# Side-chain replacements in an antibody Fv against an AsnC/Lrp domain protein

The target is a protein containing the ligand-binding domain of the AsnC/Lrp family of transcription regulators.

Target sequence: MVKSCILVNCKLLKTKKVVDLAKKQPGVKQVFPVHGRWDIAISTDDLDLKSIAEIGMTIYKAEGVEIVETLVGYPEG

The starting binder is an antibody Fv: VH: QVQLVQSGAEVKKPGASVKVSCKASGYTFTDYSMHWVRQAPGQGLEWVGWIRPYSGNTFYAQKFRGRVTMTRDTSISTAYMELSRLRSDDTAVYYCARDNEREGISGGGFDPWGRGTLVTVSS VL: QAVLTQPPSVSGAPGQRVTISCTGSSSKIGADTEVHWYQQLPGTAPKLLIYENNKRPSGVPDRFSGSKSGTSASLAITGLQAEDEADYYCQSFDLNNNVEVFGGGTQLTVL

Co-folded model of the target and the binder:
């Protein structure tokens, strides 16, 4: 089980919908819009890799999502 | 037209299992989540869980976890719900319902619904 | 379990306006969640009536409308007709438990 951070680019008018979708995914801890290269940052609970991948894929398939990048953390003790 | 066709009524004894099918037509089966909802006689609607046909991933209401298994066969556009260790309070009409939200988003309301499958559990 | 609270029954005369309330905690009805409404005619499956708080699917007359404010949602039916006699359910997503939840249902009687 590992932590992850999922970074999302999406169309500006879709940010709220994508935030709302991400909040519904089992294992998502925090979701917030950000400034810079990315539009949305997502943190997850400690999950297996399959669960992390399901979150990322679900968001990737959402209308207006352009890029999803999943950063898998190092295992904690 | 978008349609969900469910298997016929079932009569079961306590301790048995039942498997209900839900065949989708008129849309791309793998683009939408499928929900299962039950309704005991004279009672309200109770959500059982969902399956994402694309991945096969599932999520169940706590009450059913350990007794329910949702599966699908994408080659025939069919979702299944199996409930084990049946008891009399599992007597209900079981509906499948498509999540109306497009591709990979749950929670957009359910449309359409199947006509329901009555499962009767009696000794 | 009825996790969202609806009145058990409402009634109105033909042509009148009725409303059906749906209330819940902020994790179920709030800024980050949407409310949907279903009509269930006797002996039939539920039918989507309102989605995303206030949107009507094709084929649903505009005398049906929905709204959401704070932790409460409301279904309004104007120009009440005999065929509106049915059970009505609200639905939302519980952000705390990641589950879909329904109201207990409201039986509408047309007098």
């Amino acid at each position: 089980m590992v932590k992850s951070c999922i970074l999302v680019n999406c169309k500006l008018l879709k940010t709220k919908k994508v935030v709302d979708l991400a909040k519904k995914q089992p294992g998502v801890k925090q979701v917030f819009p950000v400034h810079g290269r990315w539009d949305i940052a997502i943190s997850t609970d400690d999950l297996d890799l399959k669960s992390i991948a399901e979150i990322g894929m679900t968001i990737y398939k959402a209308e207006g999502v352009e890029i999803v990048e999943t950063l898998v953390g190092y295992p904690e003790g | 037209q978008v349609q969900l066709v469910q298997s016929g009524a079932e009569v079961k004894k306590p301790g048995a299992s039942v498997k209900v099918s839900c065949k989708a037509s008129g849309y791309t089966f793998t683009d939408y989540s499928m929900h299962w909802v039950r309704q005991a006689p004279g009672q309200g609607l109770e959500w059982v869980g969902w399956i994402r046909p694309y991945s096969g991933n599932t999520f169940y209401a706590q009450k059913f976890r350990g007794r329910v298994t949702m599966t699908r066969d994408t080659s025939i556009s069919t979702a299944y719900m199996e409930l084990s260790r049946l008891r009399s309070d599992d007597t209900a009409v079981y509906y499948c319902a498509r999540d109306n939200e497009r591709e990979g988003i749950s929670g957009g309301g359910f449309d359409p619904w199947g006509r329901g499958t009555l499962v009767t559990v009696s000794s | 379990q009825a996790v969202l609270t609806q009145p058990p029954s409402v009634s109105g005369a033909p042509g009148q306006r009725v409303t059906i309330s749906c209330t819940g905690s902020s994790s179920k009805i709030g800024a980050d969640t949407e409310v949907h409404w279903y009509q269930q005619l006797p002996g039939t499956a539920p039918k989507l009536l309102i989605y995303e708080n206030n949107k009507r699917p094709s084929g649903v007359p505009d005398r049906f409308s929905g709204s959401k404010s704070g932790t409460s949602a409301s279904l309004a039916i104007t120009g009440l007709q005999a065929e509106d006699e049915a059970d009505y359910y609200c639905q939302s997503f519980d952000l705390n438990n990641n589950v879909e939840v329904f109201g207990g249902g409201t039986q509408l009687t047309v007098l």

The site spans two lysine-rich helical stretches, D20 to K24 and K50 to K61, and the loop residues Q25, P26 and V28. Target residues carry no prefix, while H: and L: mark the binder's heavy and light chains, each numbered sequentially. All structures and binding effects described here are computed, not measured.

## H:N57→Y

H:N57, in CDR-H2, hydrogen-bonds to E54 and rests against it. Predicted binding with tyrosine is better than that of the starting design. The ring still lies against E54 and also reaches S51, adding packing and a hydrogen bond that probably explain the gain. This candidate becomes the current lead.

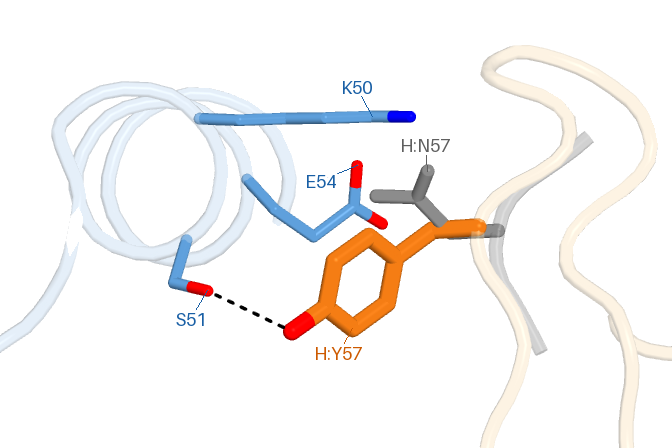
H:N57→Y beside K50, S51 and E54, with the old side chain gray, the new one orange and target residues blue. Dashes in these pictures mark polar contacts in a single prediction; the description keeps to bonds found in a majority of the models.

## H:E103→N and L:F93→I

H:E103, in CDR-H3, lies against K61, and L:F93, in CDR-L3, against K24. Together the replacements make a better predicted binder, and both are carried forward. Each new side chain keeps its predecessor's partner, while L:L95 gains contact with K24 and L:N98 a hydrogen bond to the K23 backbone. CDR-L3 may sit more snugly, but this candidate alone cannot divide the credit.

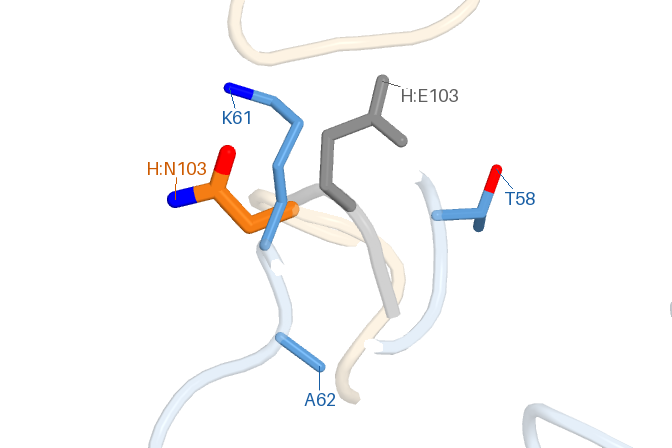
H:E103→N near T58, K61 and A62.

## L:N98→K

L:N98, in CDR-L3, hydrogen-bonds to the backbone of K23 and K24 and touches P26. With lysine, the modelled complex appears more stable, making this the current lead. L:K98 bonds to the backbone of K23 and V28 and lies along K24, Q25 and P26, while H:I105 gains contact with K24. Lysine probably suits this positively charged region because its long chain follows the loop and delivers its amine to backbone carbonyls.

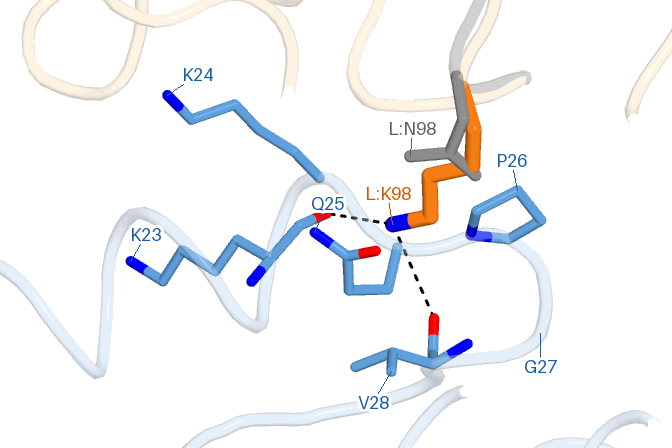
L:N98→K beside the target segment from K23 to V28.

## H:R52→H and L:K98→A

H:R52, in CDR-H2, forms a salt bridge with E54 and hydrogen bonds to Q25 and T58, while L:K98 holds the backbone of K23 and V28. Predicted engagement wanes sharply, and no reliable pose emerges. Both shorter side chains probably fall short of the original partners, though their effects cannot be separated.

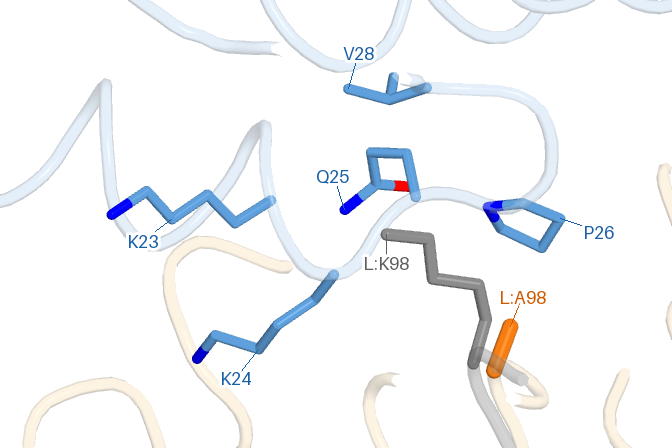
L:K98→A overlaid on the lead's pose, near K23 to P26 and V28.

## L:D32→L

L:D32, in CDR-L1, pairs with K23 but sits close to the like-charged D20. Leucine greatly weakens predicted binding and leaves the Fv's placement uncertain. The salt bridge seems to be worth more than any relief from repulsion.

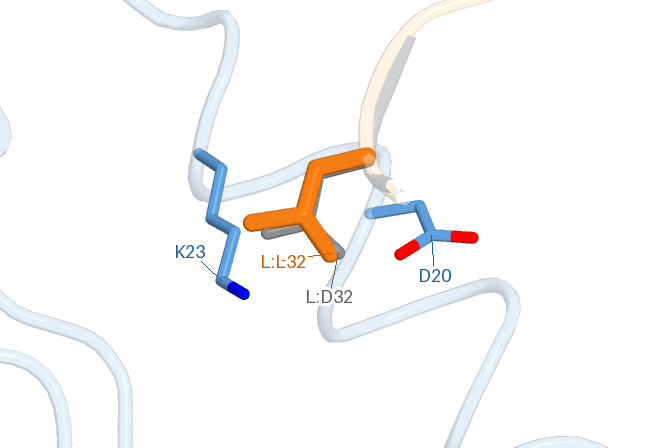
L:D32→L overlaid on the lead's pose, near D20 and K23.

## H:R52→H and H:S55→H

These CDR-H2 residues converge on E54, the arginine through a salt bridge and the serine through a hydrogen bond. Computed binding with the histidines is far worse than that of the current lead. No dependable geometry results, but the rings plausibly cannot reproduce that arrangement around the carboxylate.

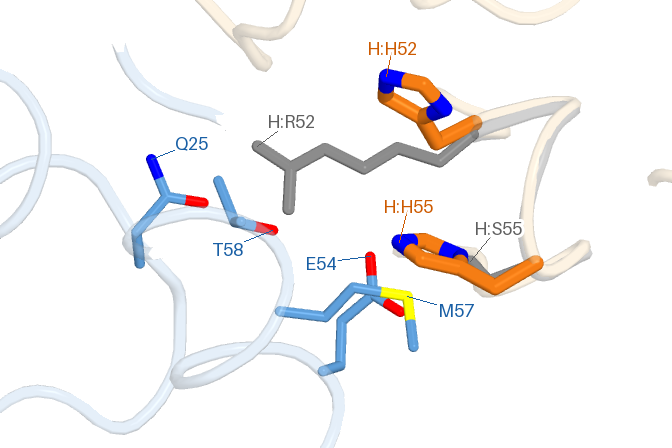
H:R52→H and H:S55→H overlaid on the lead's pose, near Q25, E54, M57 and T58.

## H:S55→V

H:S55 offers E54 a hydrogen bond. Valine makes the Fv a much poorer predicted binder. It only grazes E54 and M57, while H:Y57 loses S51 and H:E101 loses its salt bridge to K24. Exchanging a small hydroxyl side chain for a branched, nonpolar one apparently disturbs distant contacts too.

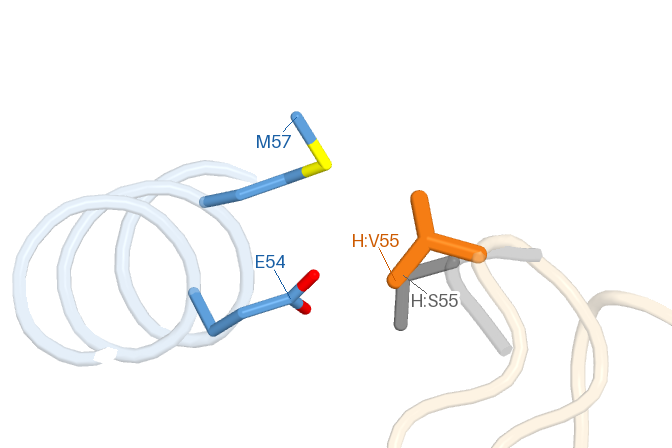
H:S55→V beside E54 and M57.

## H:F59→L and H:E101→D

H:F59, in CDR-H2, rests on P26, and H:E101, in CDR-H3, pairs with K24. With both replaced, the modelled complex appears far less stable, and its contacts cannot be assigned. Leucine lacks an aromatic face for the proline, and aspartate keeps the charge but shortens the reach. Either could be responsible.

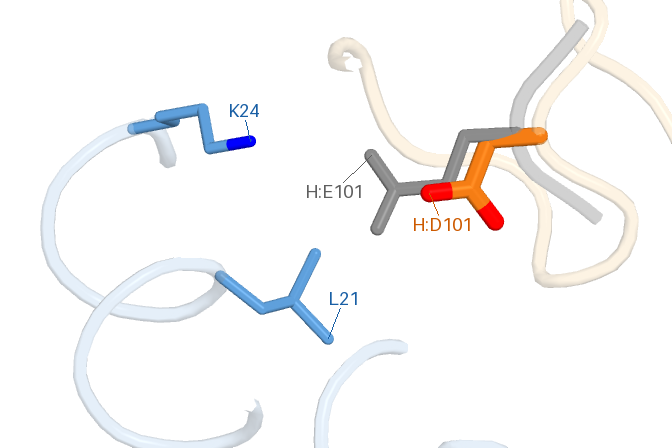
H:E101→D overlaid on the lead's pose, near L21 and K24.

## H:I105→E and L:D32→K

H:I105, in CDR-H3, meets K24 through packing and a backbone hydrogen bond, while L:D32 pairs with K23. Predicted engagement falls steeply, with no trustworthy pose. The new lysine may repel K23, and glutamate may substitute poorly for nonpolar packing, but neither effect is isolated.

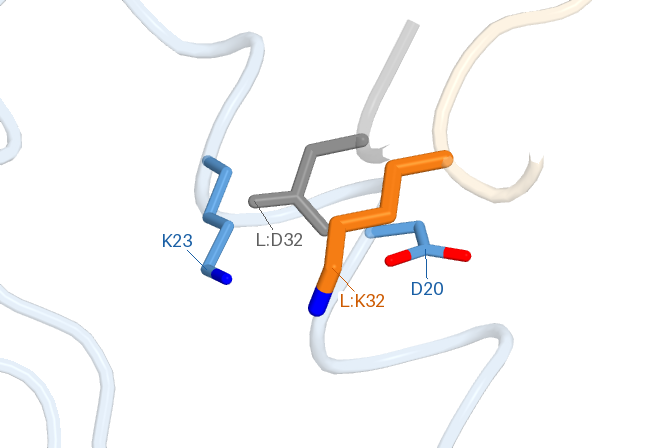
L:D32→K beside D20 and K23.

## H:F59→I and H:G104→V

H:F59 contacts P26, and H:G104, in CDR-H3, just brushes L21. The replacements greatly weaken predicted binding. Isoleucine still meets P26, but valine finds no lasting partner and the pose shifts. H:Y54 moves from K61 to K50, H:R52 transfers its packing from T58 to E54, and H:Y57 loses its bond to S51. A new salt bridge from H:D31 to K61 evidently does not compensate, and either replacement could drive the shift.

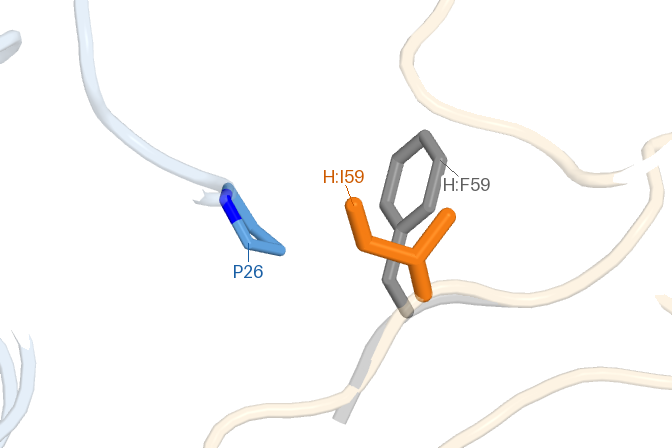
H:F59→I beside P26, with the earlier binder overlaid on the new pose.

## H:Y57→R

H:Y57 bonds to S51 and lies against both S51 and E54. Predicted binding with arginine is worse than that of the current lead. H:R57 bonds to the P26 backbone and forms a salt bridge with E54, but H:R52 loses its own bridge there, suggesting that the arginines compete. K24 also loses its H:E101 salt bridge and H:I105 packing.

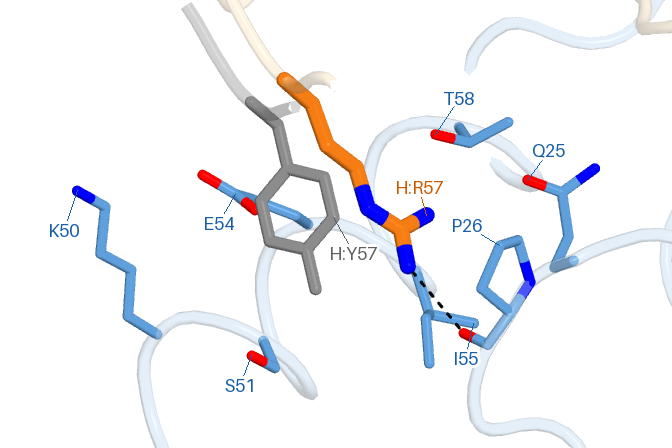
H:Y57→R among target residues including P26, S51, E54 and T58.

## H:Y57→V

The same tyrosine spans S51 and E54 in the current lead. Valine makes a poorer predicted binder. It touches only E54, probably being too short for S51. H:Y54 also parts from M57 and K61, and H:I105 stops packing against K24.

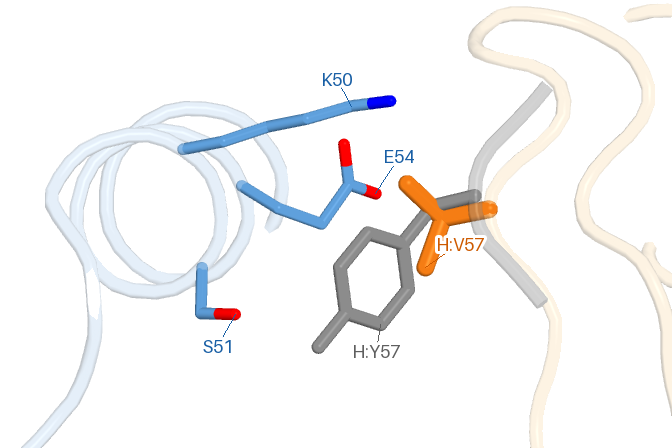
H:Y57→V beside K50, S51 and E54.

## H:E101→R

H:E101 supplies the negative charge opposite K24. With arginine, the computed complex appears far less stable and has no well-defined arrangement. The reversal likely turns attraction into repulsion.

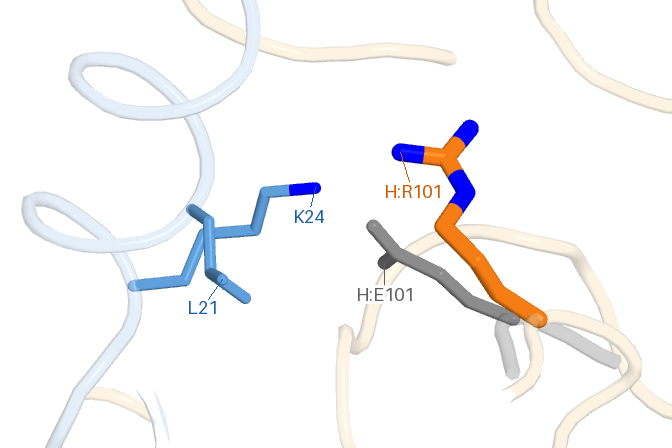
H:E101→R overlaid on the lead's pose, near L21 and K24.

## H:G104→R

H:G104 makes only glancing contact with L21. Predicted engagement by the arginine candidate drops sharply, leaving no clear pose. So faint a contact does not explain the loss, but the loop may need glycine's small size or flexibility. That would also fit the earlier candidate carrying valine here.

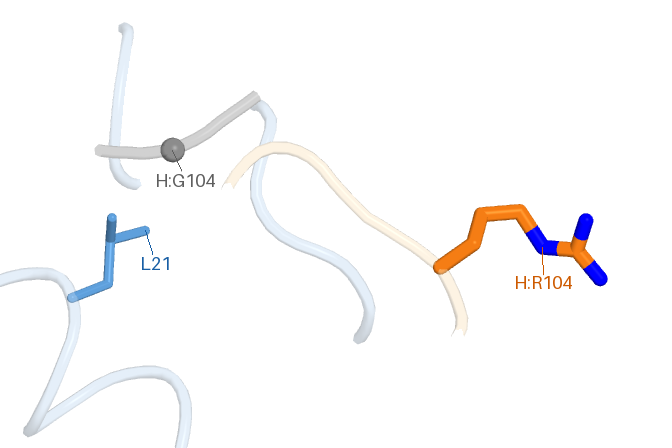
H:G104→R overlaid on the lead's pose, near L21.

## H:R52→G

H:R52 links Q25 in the target's loop with E54 and T58 on the helix. Glycine severely weakens predicted binding, and the Fv cannot be placed reliably. Removing the side chain presumably dismantles that network, consistent with both candidates bearing histidine here.

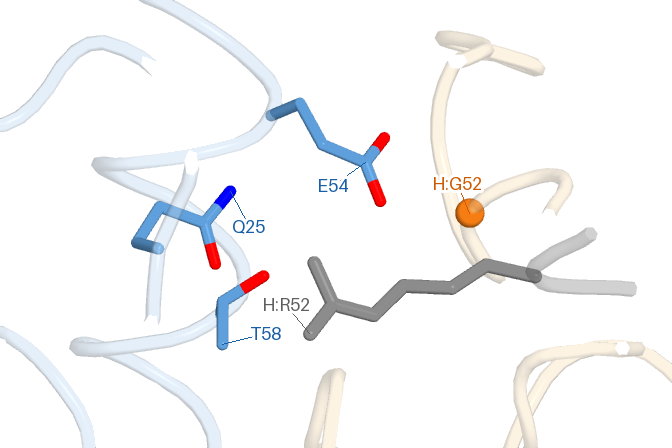
H:R52→G beside Q25, E54 and T58.

## L:L95→H

L:L95, in CDR-L3, nestles against K23 and K24. Modelled binding with histidine is far worse than that of the current lead, and the new contacts are uncertain. The lysines' hydrocarbon stems probably suit leucine better than a polar ring.

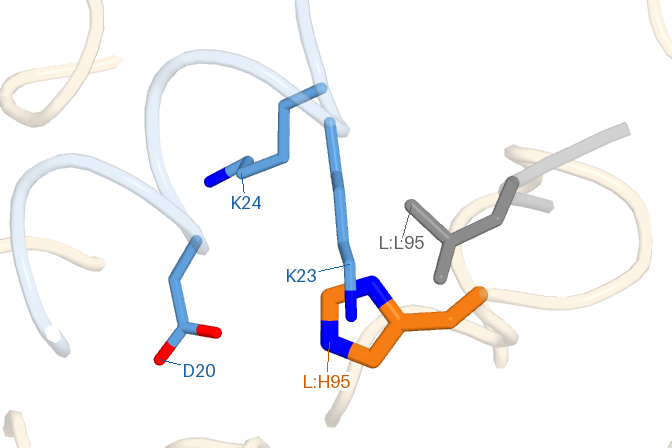
L:L95→H beside D20, K23 and K24.

## H:N103→E

H:N103 lies against K61. Restoring the starting glutamate makes a poorer predicted binder, showing that asparagine contributes in its own right in the current lead. Glutamate still touches K61 but forms no salt bridge, and H:I105 loses its packing against K24. The effect may therefore act through the shape of CDR-H3.

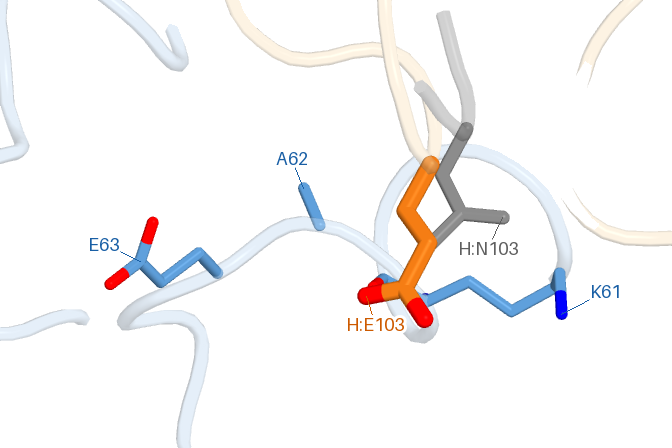
H:N103→E beside K61, A62 and E63.

## H:Y57→L

H:Y57 combines a hydrogen bond to S51 with packing along the helix. With leucine, the modelled complex appears far less stable. Contact with E54 survives, but S51 is released and H:Y54 loses K61. Of the residues tried here, only tyrosine engages S51, which likely explains its advantage. The contacts do not show why leucine costs more than valine.

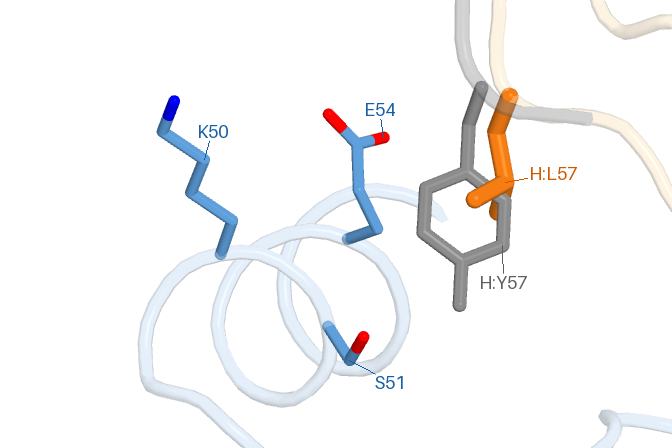
H:Y57→L beside K50, S51 and E54.

## The resulting design and the target's preferences

The best design carries H:N57→Y, H:E103→N, L:F93→I and L:N98→K. It has a confidently modelled interface and is predicted to bind far better than the start.

Final sequence: VH: QVQLVQSGAEVKKPGASVKVSCKASGYTFTDYSMHWVRQAPGQGLEWVGWIRPYSGYTFYAQKFRGRVTMTRDTSISTAYMELSRLRSDDTAVYYCARDNERNGISGGGFDPWGRGTLVTVSS VL: QAVLTQPPSVSGAPGQRVTISCTGSSSKIGADTEVHWYQQLPGTAPKLLIYENNKRPSGVPDRFSGSKSGTSASLAITGLQAEDEADYYCQSIDLNNKVEVFGGGTQLTVL

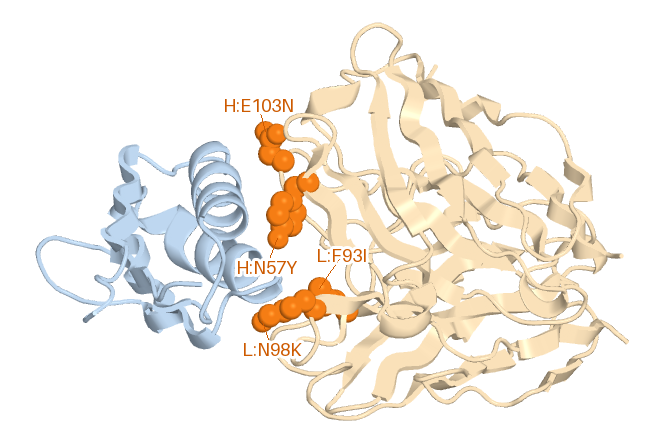
The whole final complex, with the target pale blue, the binder pale orange and side chains that differ from the start as orange spheres.

Along the K50 to K61 helix, the predictions favor arginine at H:52 and a small hydroxyl side chain at H:55 to hold E54, tyrosine at H:57 to reach S51, and asparagine over glutamate at H:103. H:Y54 adds packing against M57 and K61.

Around K23 and K24, they favor the acidic L:D32 and H:E101 for the charged tips, with aliphatic packing from L:L95, L:I93 and H:I105. Lysine at L:98 binds the adjoining backbone, while the aromatic H:W50 and H:F59 cover P26. The roles of H:W50, H:Y54, H:F59, H:I105 and L:I93 are less certain, since none is replaced alone.

The predictions disfavor bulk at H:104, removing or reversing the acidic charges facing K23 and K24, shortening H:R52, and setting a rival arginine beside it.